User: A binder has to displace water from the surface it covers and make up for the polar contacts that are lost. How can a nanobody do that on a glutaredoxin domain-containing protein from Spizellomycetales, where charged and nonpolar side chains lie close together?

The target is: MAKPDNVVCEDGVCHIDFSKNKKAAASSSSQSDVSKQVEDAIAKHKVLIYSKTYCPYCDKAKALLKSKNVNYEIIELDTVKDGEKMHAHLKELSGQTTVPNIYINGKHIGGCSDLIELDQSGELDKLLQ

The starting nanobody is: EVQLVESGGGLVQPGGSLRLSCAASGRYSSIFRMGWFRQAPGKGRELVASILTTGSSTYYPDSVEGRFTISRDNAKRMVYLQMNSLRAEDTAVYYCAAGTSIREDAPYDYWGQGTQVTVSS

Structure prediction before any mutation:
């Protein structure tokens, strides 16, 4: 069973844990470094959900994507190092201040209601192929 | 959804200059990349300039490098193409396009109607 260094999987759900990326990533990460990390993650992963661990709409979006039998990645902004800097860049990049903030194939999808609408139209299945 | 409207095309002599403008409206925040494409009669569309809406990264193919400059004004939701030292082979319909994916190879999602540029003496 191969495990990438910074991916944490639990109950079949995997997410990137930036706090383990090396010795305790210093609290000195610059905004430009964090912004690049956000953009690289969005480009790298087919499905990426920016989330908070206590958010009910985030749970609903995760459940919908799980039902599609696709790999998806989760970044929990309330637990990761530099989560507030990541959130700030997401606001600038996407114009959305809320979670869940969902990207598929590098494109901003929106939040939970946007994902549900995309699914109901059949377009979500097309994007996930 | 995003709408793009080009302007600034016209007739110009070889060696001359034109500045094209592209006004974007609608969900501008979804746009990650803007580009200018051109299409001469009987040919496919070719990218002549692109720019990210965040940062300053630009791209030009060799055929226009050093002559064309793309720029943006996010506050006005405008993208510009300054075309200098124009040649007859630059004659084409020029299209503004917007892409919503961060991935470099993703196709552009929104297209304007085009503006004619004719370089002729």
């Amino acid at each position: 069973m191969a495990k990438p260094d910074n991916v944490v999987c639990e109950d079949g759900v995997c997410h990137i844990d930036f706090s383990k990326n090396k010795k305790a990533a210093a609290s000195s990460s610059s905004q430009s470094d964090v912004s690049k990390q956000v953009e690289d993650a969005i480009a790298k992963h087919k499905v990426l959900i920016y989330s908070k661990t206590y958010c009910p709409y985030c749970d609903k979006a995760k459940a919908l994507l799980k039902s599609k039998n696709v790999n998806y990645e989760i970044i929990e902004l309330d637990t990761v190092k530099d989560g507030e800097k990541m959130h700030a860049h997401l606001k600038e990049l996407s114009g959305q201040t809320t979670v869940p903030n969902i990207y598929i194939n590098g494109k901003h999808i929106g939040g939970c209601s946007d994902l549900i609408e995309l699914d109901q139209s059949g377009e979500l299945d097309k994007l996930l192929q | 959804e995003v709408q793009l409207v080009e302007s600034g095309g016209g007739l110009v002599q070889p060696g001359g200059s034109l500045r094209l403008s592209c006004a974007a409206s609608g969900r501008y925040s979804s746009i990650f990349r803007m580009g200018w494409f051109r299409q001469a009669p009987g040919k496919g569309r070719e990218l002549v300039a692109s720019i990210l809406t965040t940062g300053s990264s630009t791209y030009y193919p060799d055929s226009v490098e050093g002559r064309f400059t793309i720029s943006r004004d996010n506050a006005k939701r405008m993208v510009y193409l300054q075309m200098n030292s124009l040649r007859a082979e630059d004659t084409a319909v020029y299209y503004c396009a917007a892409g919503t994916s961060i991935r470099e190879d993703a196709p552009y999602d929104y297209w304007g109607q085009g503006t004619q540029v004719t370089v002729s003496s």

Model: It needs to match both shape and charge, and the starting design has no reliable predicted binding mode. All structures and binding outcomes here come from computation, not from measurement. Residues are numbered sequentially along each chain, with no antibody numbering scheme.

User: What does F32L do, in the binder's CDR1?

Model: It is a predicted gain and becomes the running best. The nanobody now settles into a defined position, with L32 against the target's L93. Leucine may fit this nonpolar spot more easily than a rigid ring, though there are no dependable phenylalanine contacts to compare.

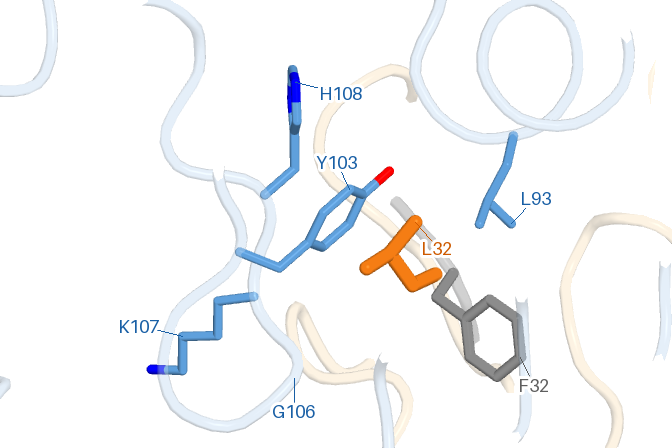
F32L is shown near target L93, Y103 and H108, with the old side chain gray, the new one orange and the target's residues blue. In every panel, a dashed line is a polar contact in that particular model; the description keeps to bonds found in a majority of the models.

User: What about L52F and T54Y in CDR2, with S101R in CDR3?

Model: The combination is a large predicted loss and is dropped. In the running best, binder L52 rests on target E39, while binder T54 hydrogen-bonds to E39 and touches H89 and L93. Binder S101 hydrogen-bonds to the target's N105 backbone and lies against K107. With all three enlarged, no convincing complex emerges. Crowding is plausible, but no single change can be blamed.

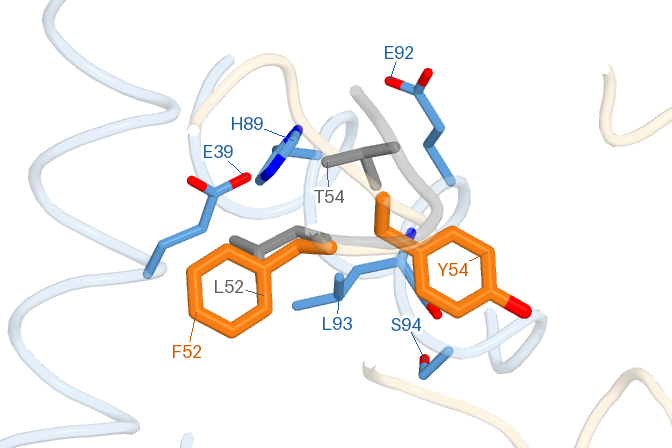
T54Y and L52F are laid onto the earlier design's pose near target E39, H89 and L93.

User: And T100E, in CDR3?

Model: Predicted binding is essentially unchanged, so T100 stays. The threonine only grazes target G106, K107 and H108, whereas glutamate lies against K107 and forms a salt bridge with it. Binder L52 loses its contact with target E39, however, which may offset the new charge pair.

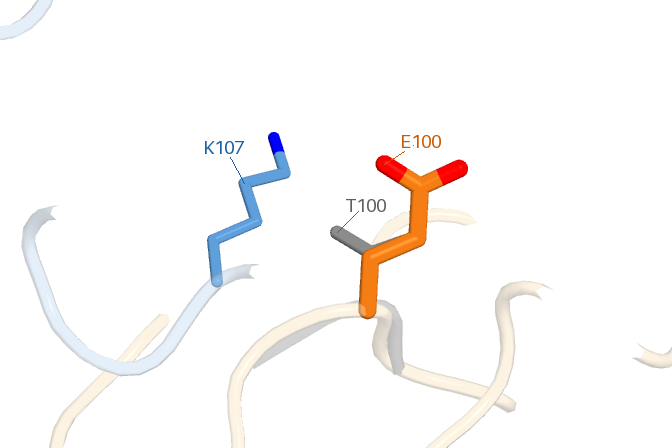
T100E is shown with target K107.

User: How does S57R fare, in CDR2?

Model: It is predicted to bind far better and becomes the running best. Serine has no lasting contact with the target. Arginine forms salt bridges with target E39 and D40 and hydrogen-bonds to the backbone of K36. Its length and positive, hydrogen-donating tip probably let it serve all three partners on this helix at once.

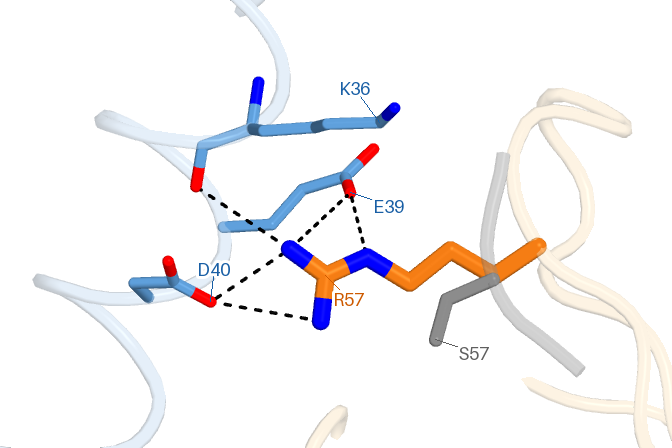
S57R is shown with target K36, E39 and D40.

User: What happens with T100Q?

Model: This change is expected to hurt and is not kept. Glutamine replaces threonine's glancing contacts with packing against target K107, but it lacks the charge for glutamate's salt bridge. The contacts alone do not explain why it falls below threonine.

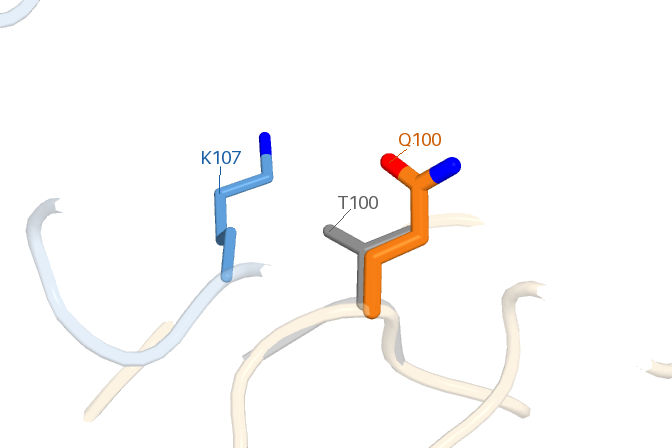
T100Q is shown with target K107.

User: And T54A?

Model: It makes little predicted difference, and the running best stands. Binder T54 now sits against target H89, E92 and L93, and alanine retains the latter two. Binder S56 also loses its hydrogen bond to target E39. A methyl group seems to supply most of what position 54 needs.

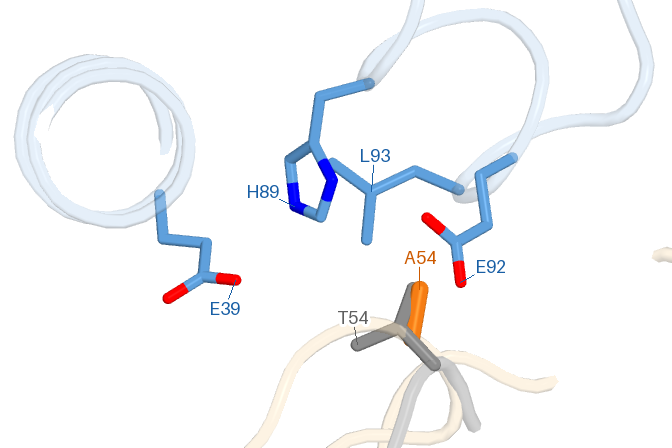
T54A is shown with target E39, H89, E92 and L93.

User: What about T54D, S56T and S101T together?

Model: They are computed to be strongly unfavorable and are discarded. With no reliable binding mode, the design loses T54's packing, S56's hydrogen bond to target E39 and S101's hold on target N105 and K107. Aspartate would put a negative charge near target E92 and E39, so repulsion is a candidate, but the three effects cannot be separated.

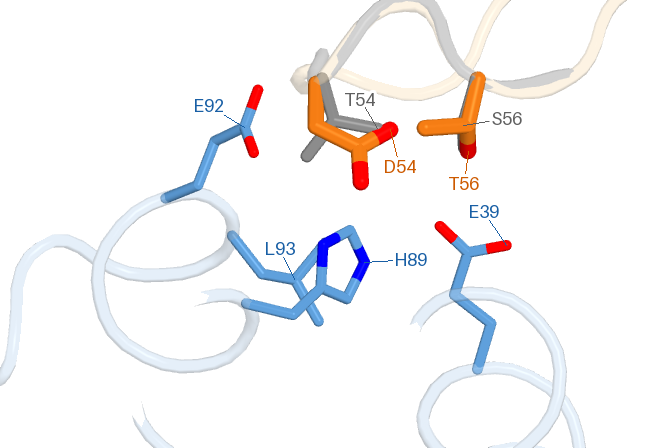
T54D and S56T are laid onto the earlier design's pose near target E39, E92 and L93.

User: How do S29T, L32Y and T100Y do?

Model: The predicted result is about level, so none is carried forward. Binder position 29 still only brushes target S94, and now G95. Binder Y32 keeps leucine's contact with target L93, hydrogen-bonds to its backbone, and both packs against and hydrogen-bonds to target Y103. Binder Y100 leans on target K107.

Meanwhile, binder L52 and S56 lose target E39, and binder T54 loses target H89. These CDR2 losses may cancel the additions. A ring can evidently be accommodated at 32 in this combination, so size alone is unlikely to explain the F32L result.

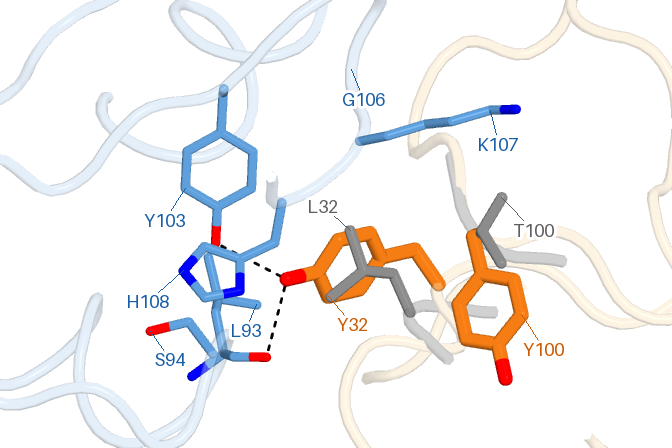
L32Y and T100Y are shown with target L93, Y103, K107 and H108.

User: What does S101Y do?

Model: The prediction is a large loss, and S101 stays. Serine hydrogen-bonds to the target's N105 backbone and touches K107, while the tyrosine design finds no dependable position. CDR3 probably runs too close to the target here to admit a ring. The earlier arginine and threonine designs agree with a tight fit, although both carry other changes.

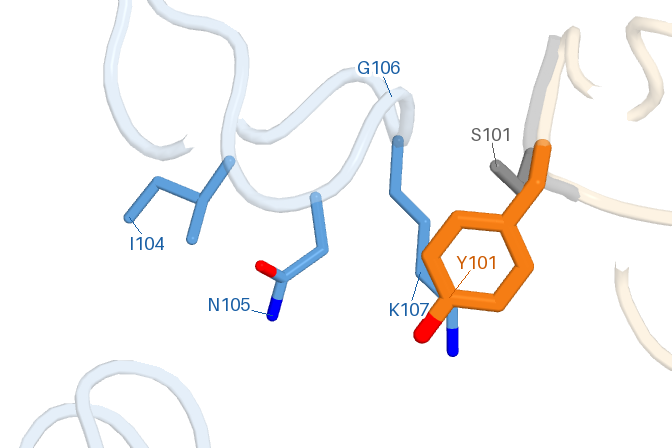
S101Y is laid onto the earlier design's pose near target N105, G106 and K107.

User: And R103Y, in the binder's CDR3?

Model: This design is predicted to bind much worse and is set aside. Binder R103 hydrogen-bonds to the target's A43 backbone and lies along A43 and N105. With tyrosine, the complex is no longer well defined. Backbone carbonyls near a helix end suit arginine's flexible reach and several donors, which a stiff phenol probably cannot replace.

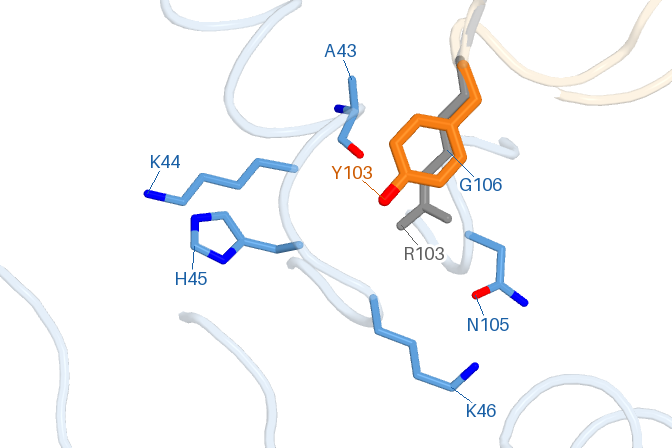
R103Y is laid onto the earlier design's pose near target A43, H45 and N105.

User: What about D109N, also in CDR3?

Model: It is expected to hurt badly, so D109 remains. Aspartate makes only marginal contact with target K107, yet the asparagine design has no reliable binding mode. So light a contact does not explain the result. The negative charge might attract K107 from a distance or help hold CDR3 in shape.

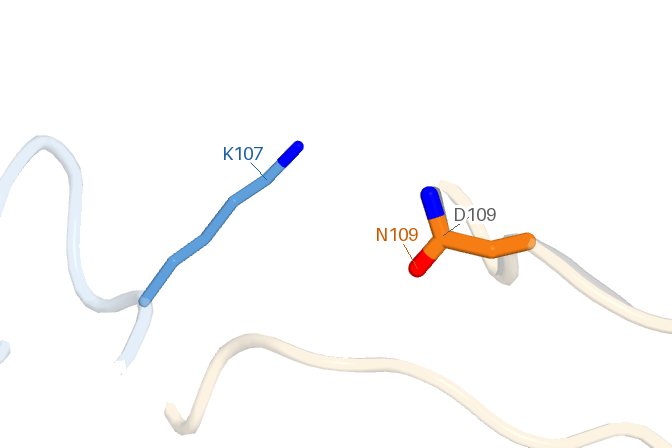
D109N is laid onto the earlier design's pose near target K107.

User: How do S29R, L32R and R103Y fare together?

Model: They give a large predicted loss and are not kept. No credible complex remains to support S29's light touch on target S94, L32's packing on target L93, or R103's contacts with target A43 and N105. R103Y is very damaging alone, so this says little about the two arginines, except that they do not rescue it.

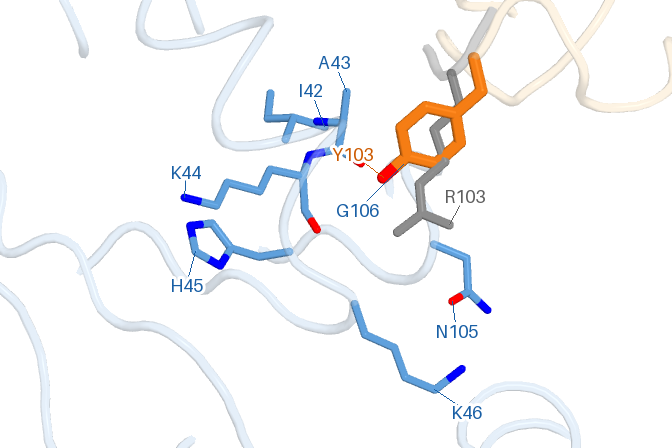
R103Y is laid onto the earlier design's pose near target I42, A43 and N105.

User: What happens with T54A, S56T and T58I, all in CDR2?

Model: The set is computed to be favorable and becomes the running best. Binder A54 gives up target H89 but keeps E92 and L93, and binder T56 preserves serine's hydrogen bond to target E39. Position 58 has no steady target contact as either residue. Nearby, binder T53 gains a hydrogen bond to the target's L93 backbone, and binder R57 adds packing against E39.

The loop may be seated better. T54A alone is neutral, and neither of the other changes is isolated, so the credit belongs to the set.

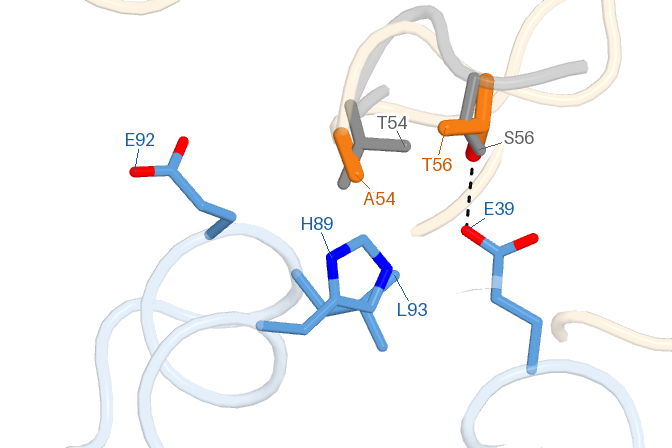
T54A and S56T are shown with target E39, E92 and L93.

User: And T53N?

Model: It is expected to help, and this design is the new running best. Like threonine, asparagine hydrogen-bonds to the target's L93 backbone, but it also packs against that residue. Binder L32 gains contact with target H108 as well. The longer polar side chain seems to fit more closely while preserving the bond.

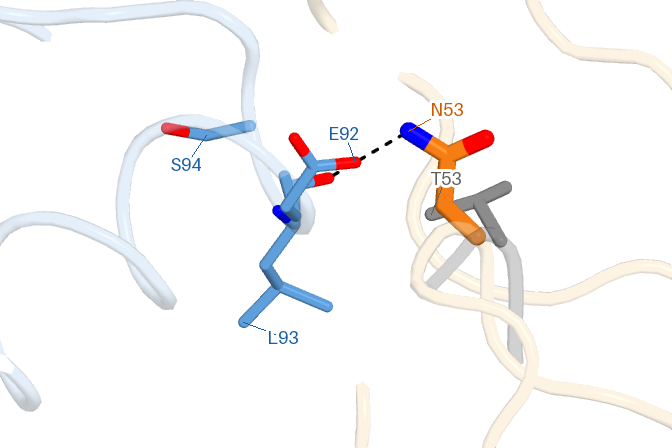
T53N is shown with target E92, L93 and S94.

User: What does E104P do, in CDR3?

Model: Predicted binding holds about steady, and E104 stays. Neither residue has a persistent target contact. This position appears to tolerate both the loss of charge and proline's backbone restriction without benefiting.

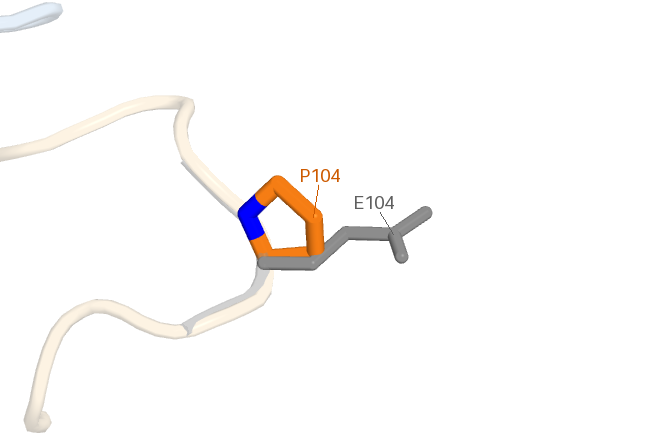
E104P is shown with no target residue close enough to be drawn.

User: Which design is best overall?

Model: The one carrying F32L, T53N, T54A, S56T, S57R and T58I. It is predicted to bind far better than the start, with a confidently modelled interface.

Its sequence is: EVQLVESGGGLVQPGGSLRLSCAASGRYSSILRMGWFRQAPGKGRELVASILNAGTRIYYPDSVEGRFTISRDNAKRMVYLQMNSLRAEDTAVYYCAAGTSIREDAPYDYWGQGTQVTVSS

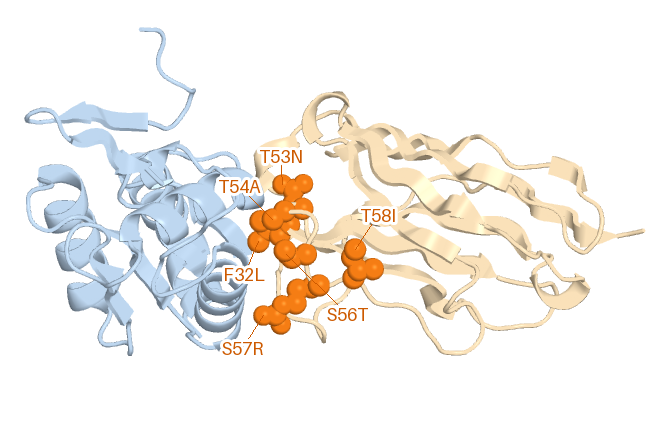
The whole final complex is shown with the target pale blue, the binder pale orange and the side chains that differ from the start as orange spheres.

User: What does this target want from a binder?

Model: The predictions favor a long, positive side chain at binder position 57 for target E39 and D40, supported by a hydroxyl at 56 and leucine at 52, both meeting E39. Around target L93, they favor leucine at 32, which also reaches target Y103, K107 and H108, a small residue at 54, and asparagine at 53 for a backbone hydrogen bond.

In CDR3, they favor a small serine at 101 and arginine at 103, both bonding to the target's backbone, along with aspartate at 109. Between the first two, binder I102, which is never varied, packs among target E39, I42, A43 and L93 and pairs backbone to backbone with G106.

The predictions argue against tyrosine at binder 101 or 103, against removing the charge at 109, and against glutamine at 100, where added contact with target K107 brings no computed gain. Bulk at 52 and 54, or an acid at 54, also looks risky, though that evidence comes only from combined changes.